The target is the Thoeris protein ThsB TIR-like domain-containing protein from Mesangiospermae.

Target sequence: MENPVKKVLLTSNGDEISQNIAYHLVNRGCRVVLMGEENCLRNVAQEISASLKRNDKIEVVAVDMEDDKEVSFDQAVDKAWRILGNFDAFVHCYTYEGIH

Starting minibinder sequence: RELTVRATRSDDFEAYEIGYGPPEDFEPARELGERLLPAILRKIRESGPSRPSDIDAAEFVAFIERLVRRRLPRLLGEGRRPVEVFIPIFRYR

Co-folded model of the target and the binder:
């Protein structure tokens, strides 16, 4: 049986939906790179790693998704590539909060 | 109202969208995610031959959909909408 580990990029703003996705991806054996605001996501990654005892399956790459410089996105992706070695899927998770 | 799933295709990937709410509310989120996607595709193309993704797309998307659905009632009870998850799965064509 040779099922390679799936490599997933996941954007997150630290919300409950994206945290839950990250948790369960790691739990099912994926390697995950969280992309977004560094301080928030380091807390998310630490909690998941501690809960699942899998600190080598989730890592953080800082990127400002509002940046208008293309090179910033290329640099973040290069870092994620060095961590993961390849990409299988990209999961862009966005929870839009409308005010009522 | 319920979660919807739809598929779109391009040359390098199959994309899936999981959303709750009017489709026009998702465009800002999609645009943000799509800013990173060209950089991802450039990196994949520049890195030369590698094993194509063998993710079972239907299974993977269903898995993500269940995770979203599990949390959705809490968000709706707080009046927070919409939820958008955009999932490119990379195929080399």
């Amino acid at each position: 049986m040779e099922n390679p580990v799936k490599k997933v990029l996941l954007t997150s703003n630290g919300d409950e939906i994206s945290q839950n996705i990250a948790y369960h991806l790691v739990n099912r054996g994926c390697r995950v790179v969280l992309m977004g605001e560094e301080n928030c996501l380091r807390n998310v990654a630490q909690e998941i790693s501690a809960s699942l005892k899998r600190n080598d399956k989730i890592e953080v790459v800082a990127v400002d998704m509002e940046d208008d410089k293309e090179v910033s996105f290329d640099q973040a992706v290069d870092k994620a590539w060095r961590i993961l070695g390849n990409f299988d899927a990209f999961v862009h998770c966005y929870t839009y909060e409308g005010i009522h | 109202r319920e979660l919807t799933v739809r598929a779109t295709r391009s040359d390098d990937f199959e994309a899936y969208e999981i959303g709750y709410g009017p489709p026009e509310d998702f465009e800002p989120a999609r645009e943000l995610g799509e800013r990173l996607l060209p950089a991802i595709l450039r990196k994949i193309r520049e890195s030369g031959p590698s094993r194509p993704s063998d993710i079972d797309a239907a299974e993977f998307v269903a898995f993500i959909e269940r995770l979203v659905r599990r949390r959705l009632p809490r968000l709706l009870g707080e009046g927070r909408r919409p939820v958008e998850v955009f999932i490119p799965i990379f195929r080399y064509r």

All structures and outcomes here are computed predictions, with nothing measured in a laboratory.

The binder mutant F86R+I87V ranks far lower than the starting design, which remains the incumbent. Originally, these strand residues touch target H92 and V91 respectively, and binder F86 pairs its backbone with that of H92. Neither replacement holds a contact and the pose shifts, suggesting that the strand needs nonpolar bulk here.

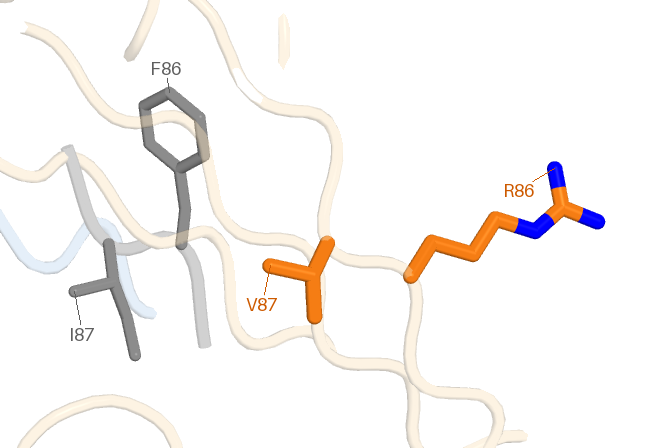
F86R+I87V is shown with the old binder overlaid on the new pose, old side chains gray and new ones orange, while target residues, otherwise blue, are too distant to appear. Here and below, any dashes link polar atoms that lie close in one sampled model; the discussion ignores those that don't recur across predictions.

R71G+I87A also ranks far worse. Glycine removes the second helix's salt bridge to target E16 and hydrogen bond to target N20 at position 71, while alanine no longer reaches target V91. The binder shifts again, and either substitution could be responsible.

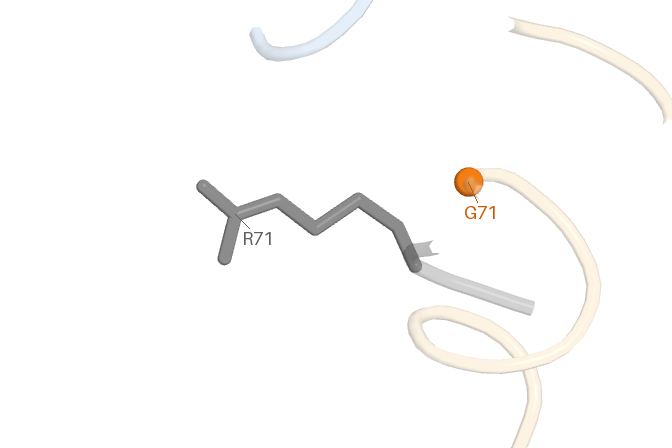
R71G is shown with the old binder overlaid on the new pose and no target residue in range.

With A39S+I87F, the ranking is essentially unchanged. Serine in the first helix keeps alanine's neighbors, target F73, D74 and V77, and adds a hydrogen bond to D74. Phenylalanine still meets target V91, consistent with binder position 87 accepting a larger hydrophobic residue more readily than a smaller one.

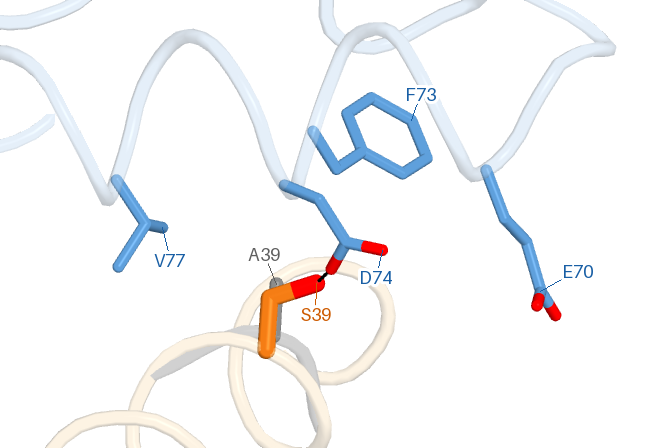
A39S is shown with target E70, F73, D74 and V77.

The predicted effect of L37Y+F86N is strongly negative. Although the tyrosine gives the first helix a new contact with target F90, asparagine loses both packing and backbone pairing with target H92, and the pose moves. As with arginine, a polar residue seems a poor substitute for the ring at binder position 86.

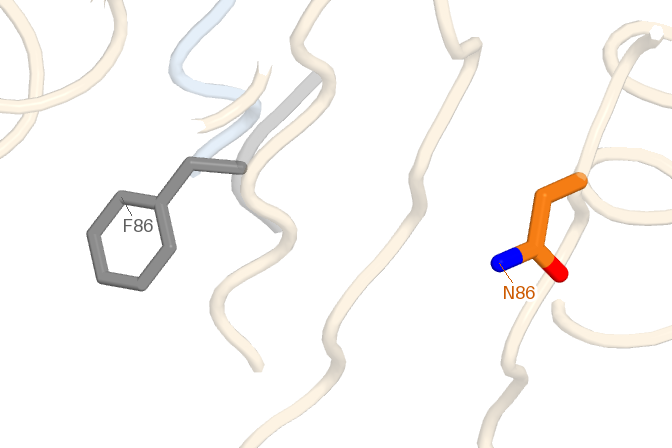
F86N appears with the old binder superposed on the new pose, without nearby target residues.

A29Y+L67Q ranks about level with the incumbent. In the first helix, tyrosine extends alanine's contacts, lying along target H92, C93 and Y94 and hydrogen bonding to their backbone. In the second, glutamine retains leucine's contacts with target I21 and H24. The added hydrogen bonds bring no evident advantage.

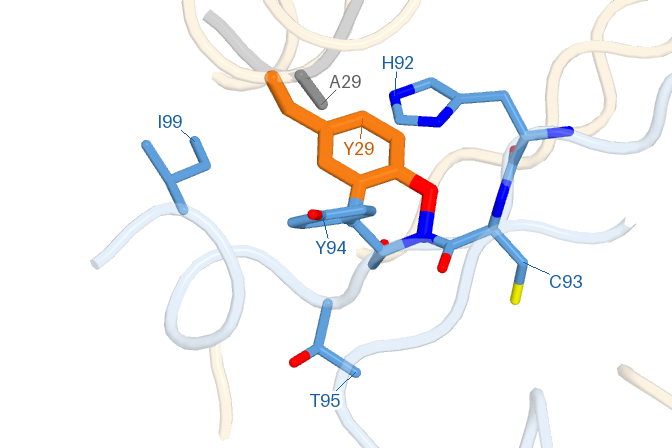
A29Y is shown with target H92, C93, Y94 and T95.

G79L+V83S ranks lower. The original residues, in the binder's strand and the loop before it, only graze the target's C-terminal stretch, and their replacements make no lasting contact. The pose shifts and binder E84 loses its backbone pairing with target Y94, so the cost may arise indirectly through local conformation.

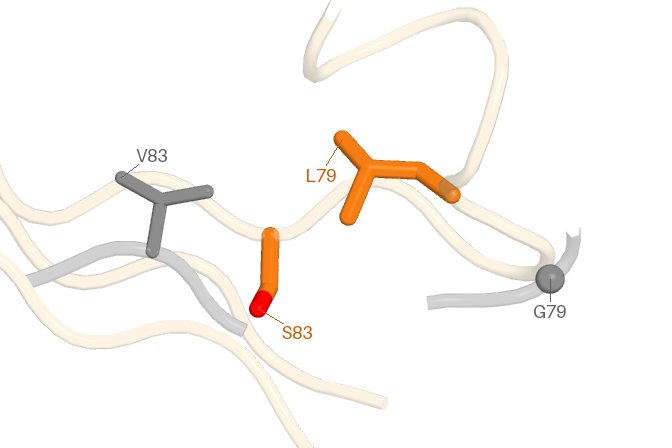
G79L+V83S is shown with the old binder overlaid on the new pose and no target residue nearby.

I44R+R71S leaves the ranking much as it was. In the first helix, arginine trades contact with target F87 for contact with W81 and a hydrogen bond to N86. Serine keeps target I17 but gives up E16 and N20, suggesting that the salt bridge from binder R71 is dispensable.

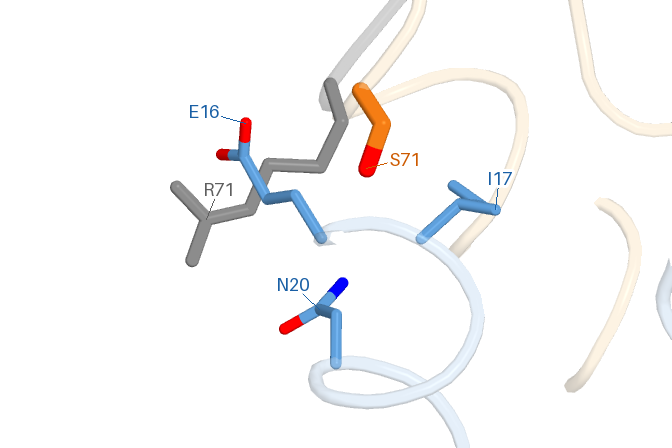
R71S is shown with target E16, I17 and N20.

For S53K+F60R, the predicted effect is negative. Lysine removes a hydrogen bond from the binder's loop to target D88. Binder F60, in the second helix, rests against target L25, A89 and V91, whereas arginine lies by target P4 and V5, probably because its charge is ill suited to the original hydrophobic patch.

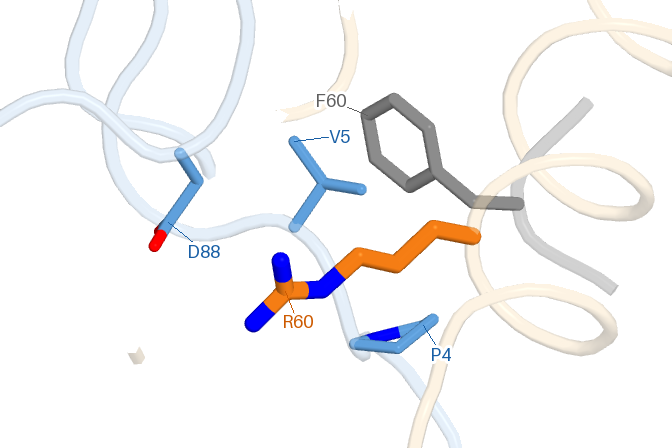
F60R appears with target P4, V5 and D88, with the old binder overlaid on the new pose.

F63M+R74L makes little difference to the ranking. In the second helix, methionine keeps contact with target R28 but not H24 or L25, and leucine forfeits a salt bridge to target E16. These interactions appear to be secondary.

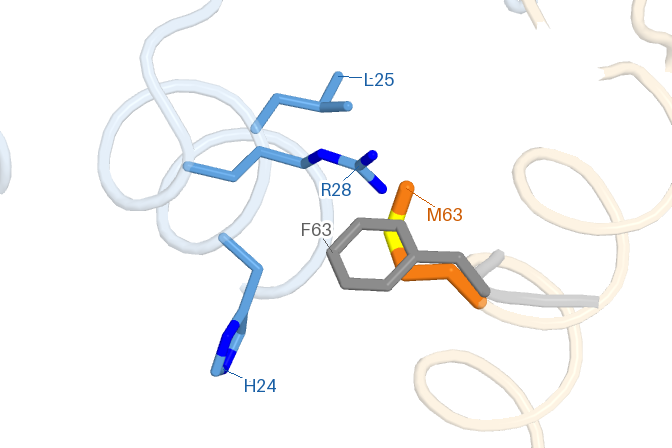
F63M is shown with target H24, L25 and R28.

F86W+P88A ranks higher and becomes the incumbent. Tryptophan preserves the strand's contacts with target H92 and also reaches target F90. Alanine gives up proline's packing against that phenylalanine but keeps the backbone hydrogen bond. The larger ring may cover this surface better beside a smaller neighbor, though their contributions cannot be separated.

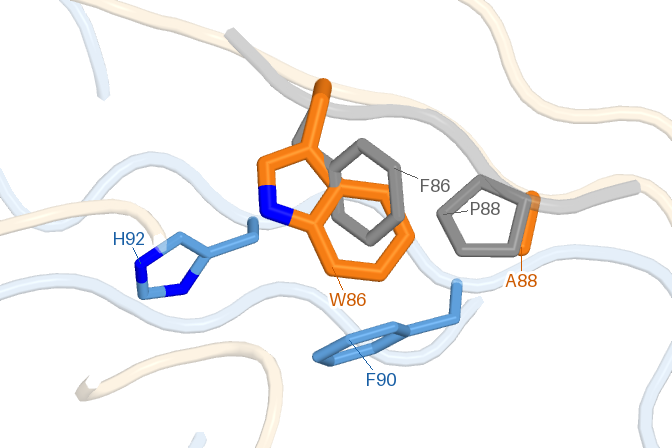
F86W+P88A is shown with target F90 and H92.

Against this new incumbent, A29E+E59H is roughly neutral. Glutamate retains the backbone hydrogen bond to target H92 and touches target Y94. Histidine loses the second helix's salt bridge to target R28, another charge pair that seems to matter little.

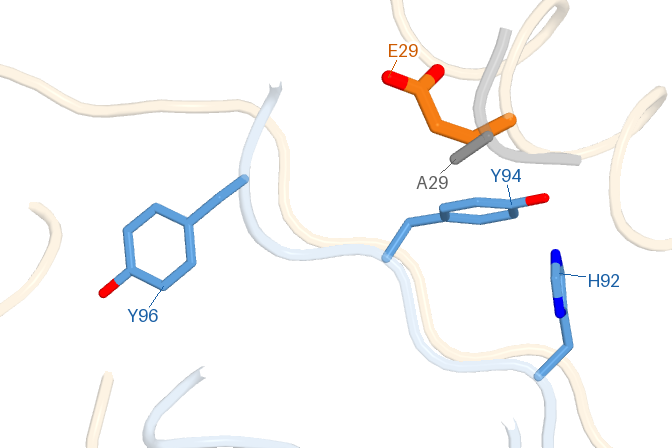
A29E is shown with target H92, Y94 and Y96.

F60I+F90K ranks worse. Isoleucine still touches target L25 but falls short of A89 and V91. In the binder's strand, lysine keeps the backbone pairing with target D88 and bonds to N86, yet loses the ring's contacts with target F87, A89 and F90. Reduced hydrophobic coverage at either site is a plausible cause.

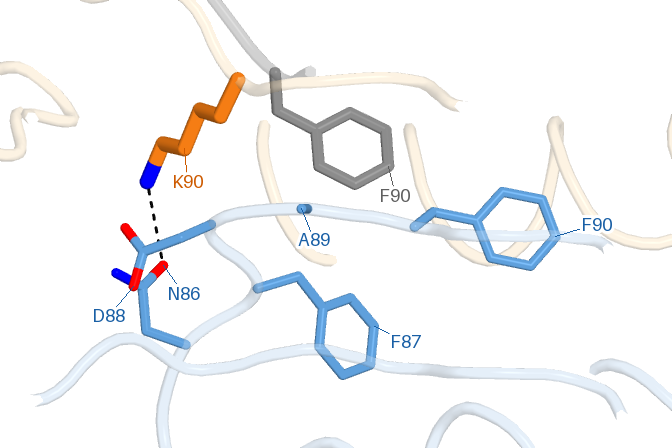
Binder F90K is shown with target N86, F87, D88, A89 and F90.

The predicted effect of A39L+E84F is positive, and both substitutions are carried forward. Leucine keeps target F73 and D74 and reaches E70 in place of V77. On the strand, phenylalanine settles against target H92, which glutamate only brushed. Binder L32 also gains contacts with target F73 and H92, so closer nonpolar packing around these rings may explain the gain.

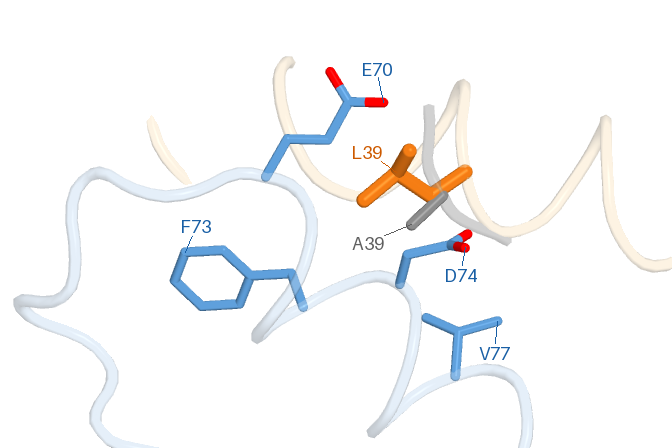
A39L is shown with target E70, F73, D74 and V77.

I40L+P82A ranks better still and takes over as the incumbent. In the first helix, leucine occupies the same hydrophobic site as isoleucine, among target L9, V77, F87 and F90. The loop alanine just grazes target E97, where proline had no stable contact. Binder R80 gains a salt bridge to target D15, but the contacts at the substituted positions do not explain the improvement.

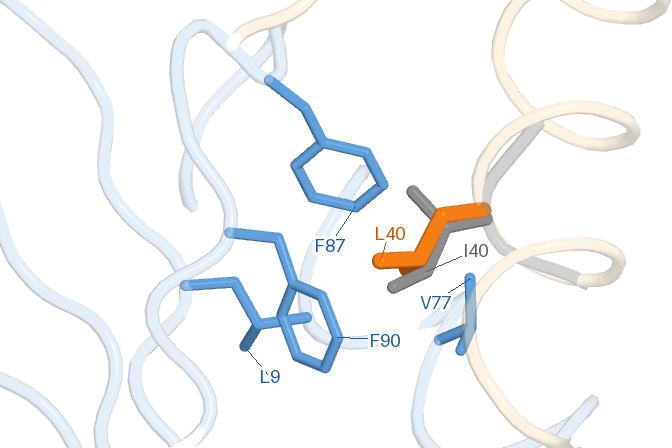
I40L is shown with target L9, V77, F87 and F90.

L75K+Y92W ranks lower than this design. Lysine abandons leucine's contacts with target E16 and I17, and tryptophan loses a loop hydrogen bond to the backbone of target F87. Binder I64 and V68 also lose hydrophobic contacts, suggesting a loosened second helix.

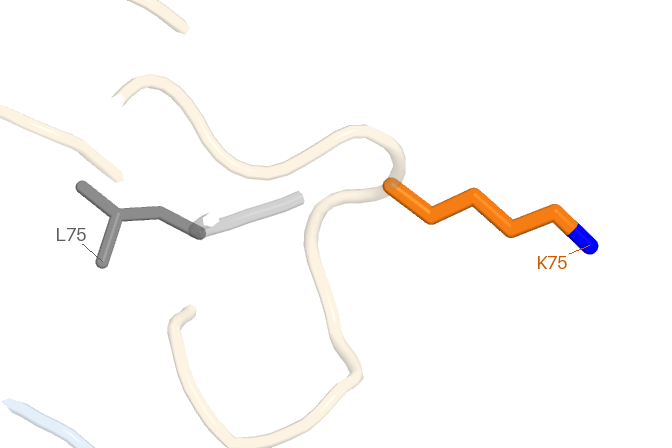
L75K appears with the old binder superposed on the new pose and no target residue in range.

L32Y+I55H has a large negative predicted effect. In the first helix, tyrosine keeps target M65, F73 and H92 but loses Y94, and neighboring binder G33 loses its hydrogen bond to target H92. The loop histidine leaves target K6 for N3 and V5 while staying by D88. Both sites may prefer aliphatic side chains to rings bearing polar groups.

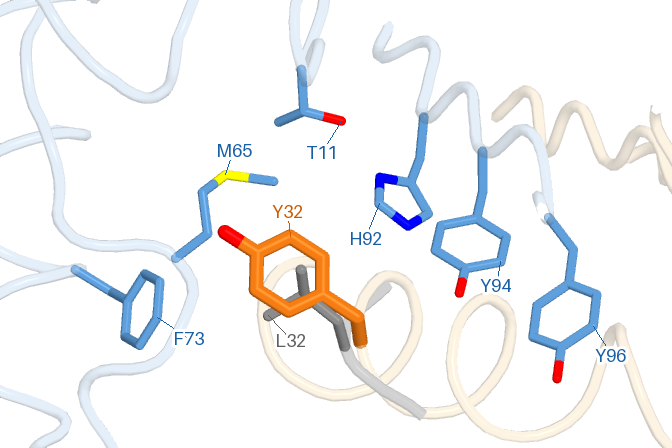
L32Y is shown with target T11, M65, F73, H92, Y94 and Y96.

A29G+I89V ranks worse. Glycine retains the backbone hydrogen bond to target H92, and binder position 89 in the strand remains marginal to the interface, so local contacts explain little. Since mutants with tyrosine or glutamate at position 29 are tolerated, glycine's tendency to destabilize helices is one possible cause.

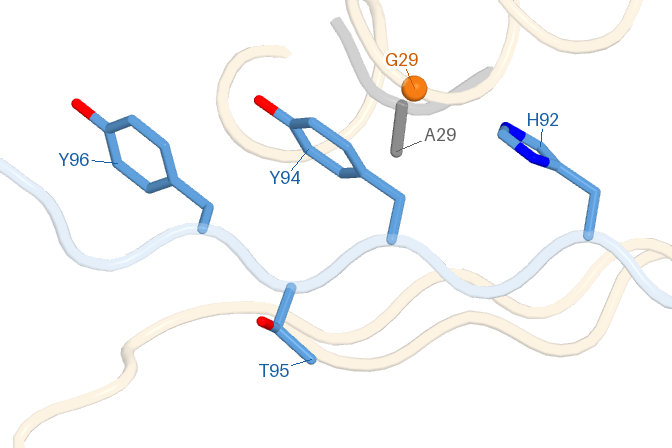
A29G is shown with target H92, Y94, T95 and Y96.

The ranking hardly moves with L36F+E59Q. In the first helix, phenylalanine adds target M35, M65 and V77 to leucine's contacts with F73 and F90, while glutamine gives up the salt bridge to target R28. The effects may be small, or they may cancel.

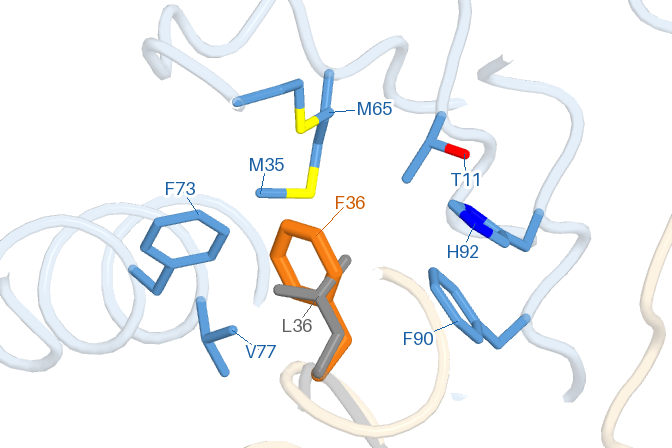
L36F is shown with target M35, M65, F73, V77 and F90.

L36V+E59W ranks far lower. Valine still touches target F73 and F90, and tryptophan lies against target R28 in place of the salt bridge. Mutants with histidine or glutamine at binder position 59 tolerate losing that bridge, so likelier causes are tryptophan's bulk or valine's shorter reach and poorer fit in a helix.

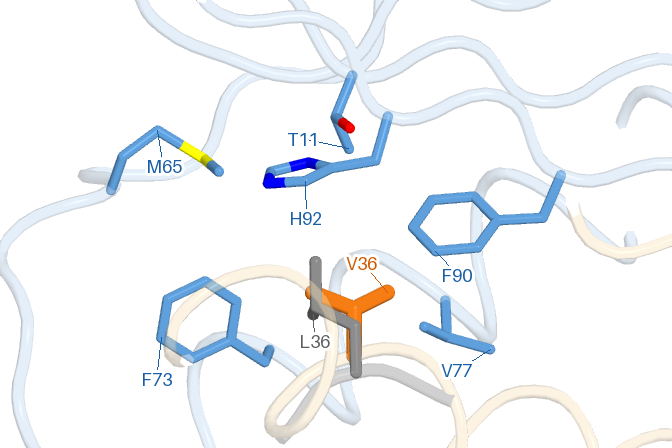
L36V is shown with target M65, F73, V77 and F90.

The best design overall is A39L+I40L+P82A+E84F+F86W+P88A, which ranks far higher than the start and has a confidently predicted interface.

Final sequence: RELTVRATRSDDFEAYEIGYGPPEDFEPARELGERLLPLLLRKIRESGPSRPSDIDAAEFVAFIERLVRRRLPRLLGEGRRAVFVWIAIFRYR

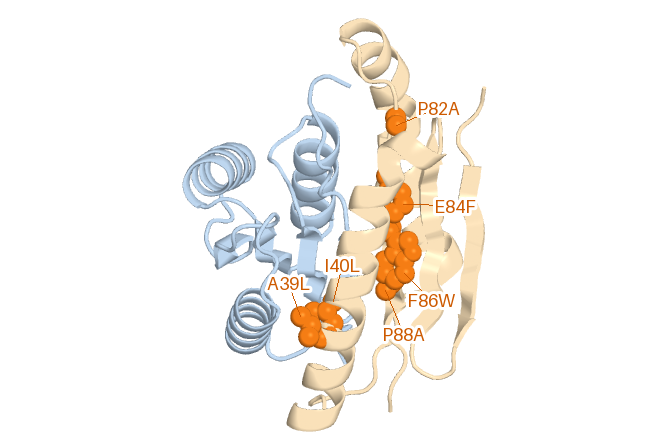
The final complex is shown with the target pale blue, the binder pale orange and the side chains that differ from the start as orange spheres.

Because every mutant pairs substitutions, preferences at single positions remain inferences. The predictions favor a binder strand that pairs with the backbone of target D88, F90 and H92, with aromatic residues at binder positions 86 and 90, a sizeable hydrophobic residue at 87, and possibly phenylalanine at 84 and alanine at 88. In the first helix, they favor leucines at binder positions 32, 36, 39 and 40 over the surface around target F73, V77 and F90, with phenylalanine tolerated at 36. They also favor keeping binder I55 in the loop, F60 against target L25, A89 and V91, and L75 beside target I17.

Individual salt bridges to target E16 and R28 appear negotiable, and extra hydrogen bonds bring little. The changes to avoid, on these predictions, are polar or charged residues at binder positions 32, 55, 60, 75, 86 and 90, smaller side chains at 36, 60 and 87, and perhaps tryptophan at 59 or glycine substitutions within the helices.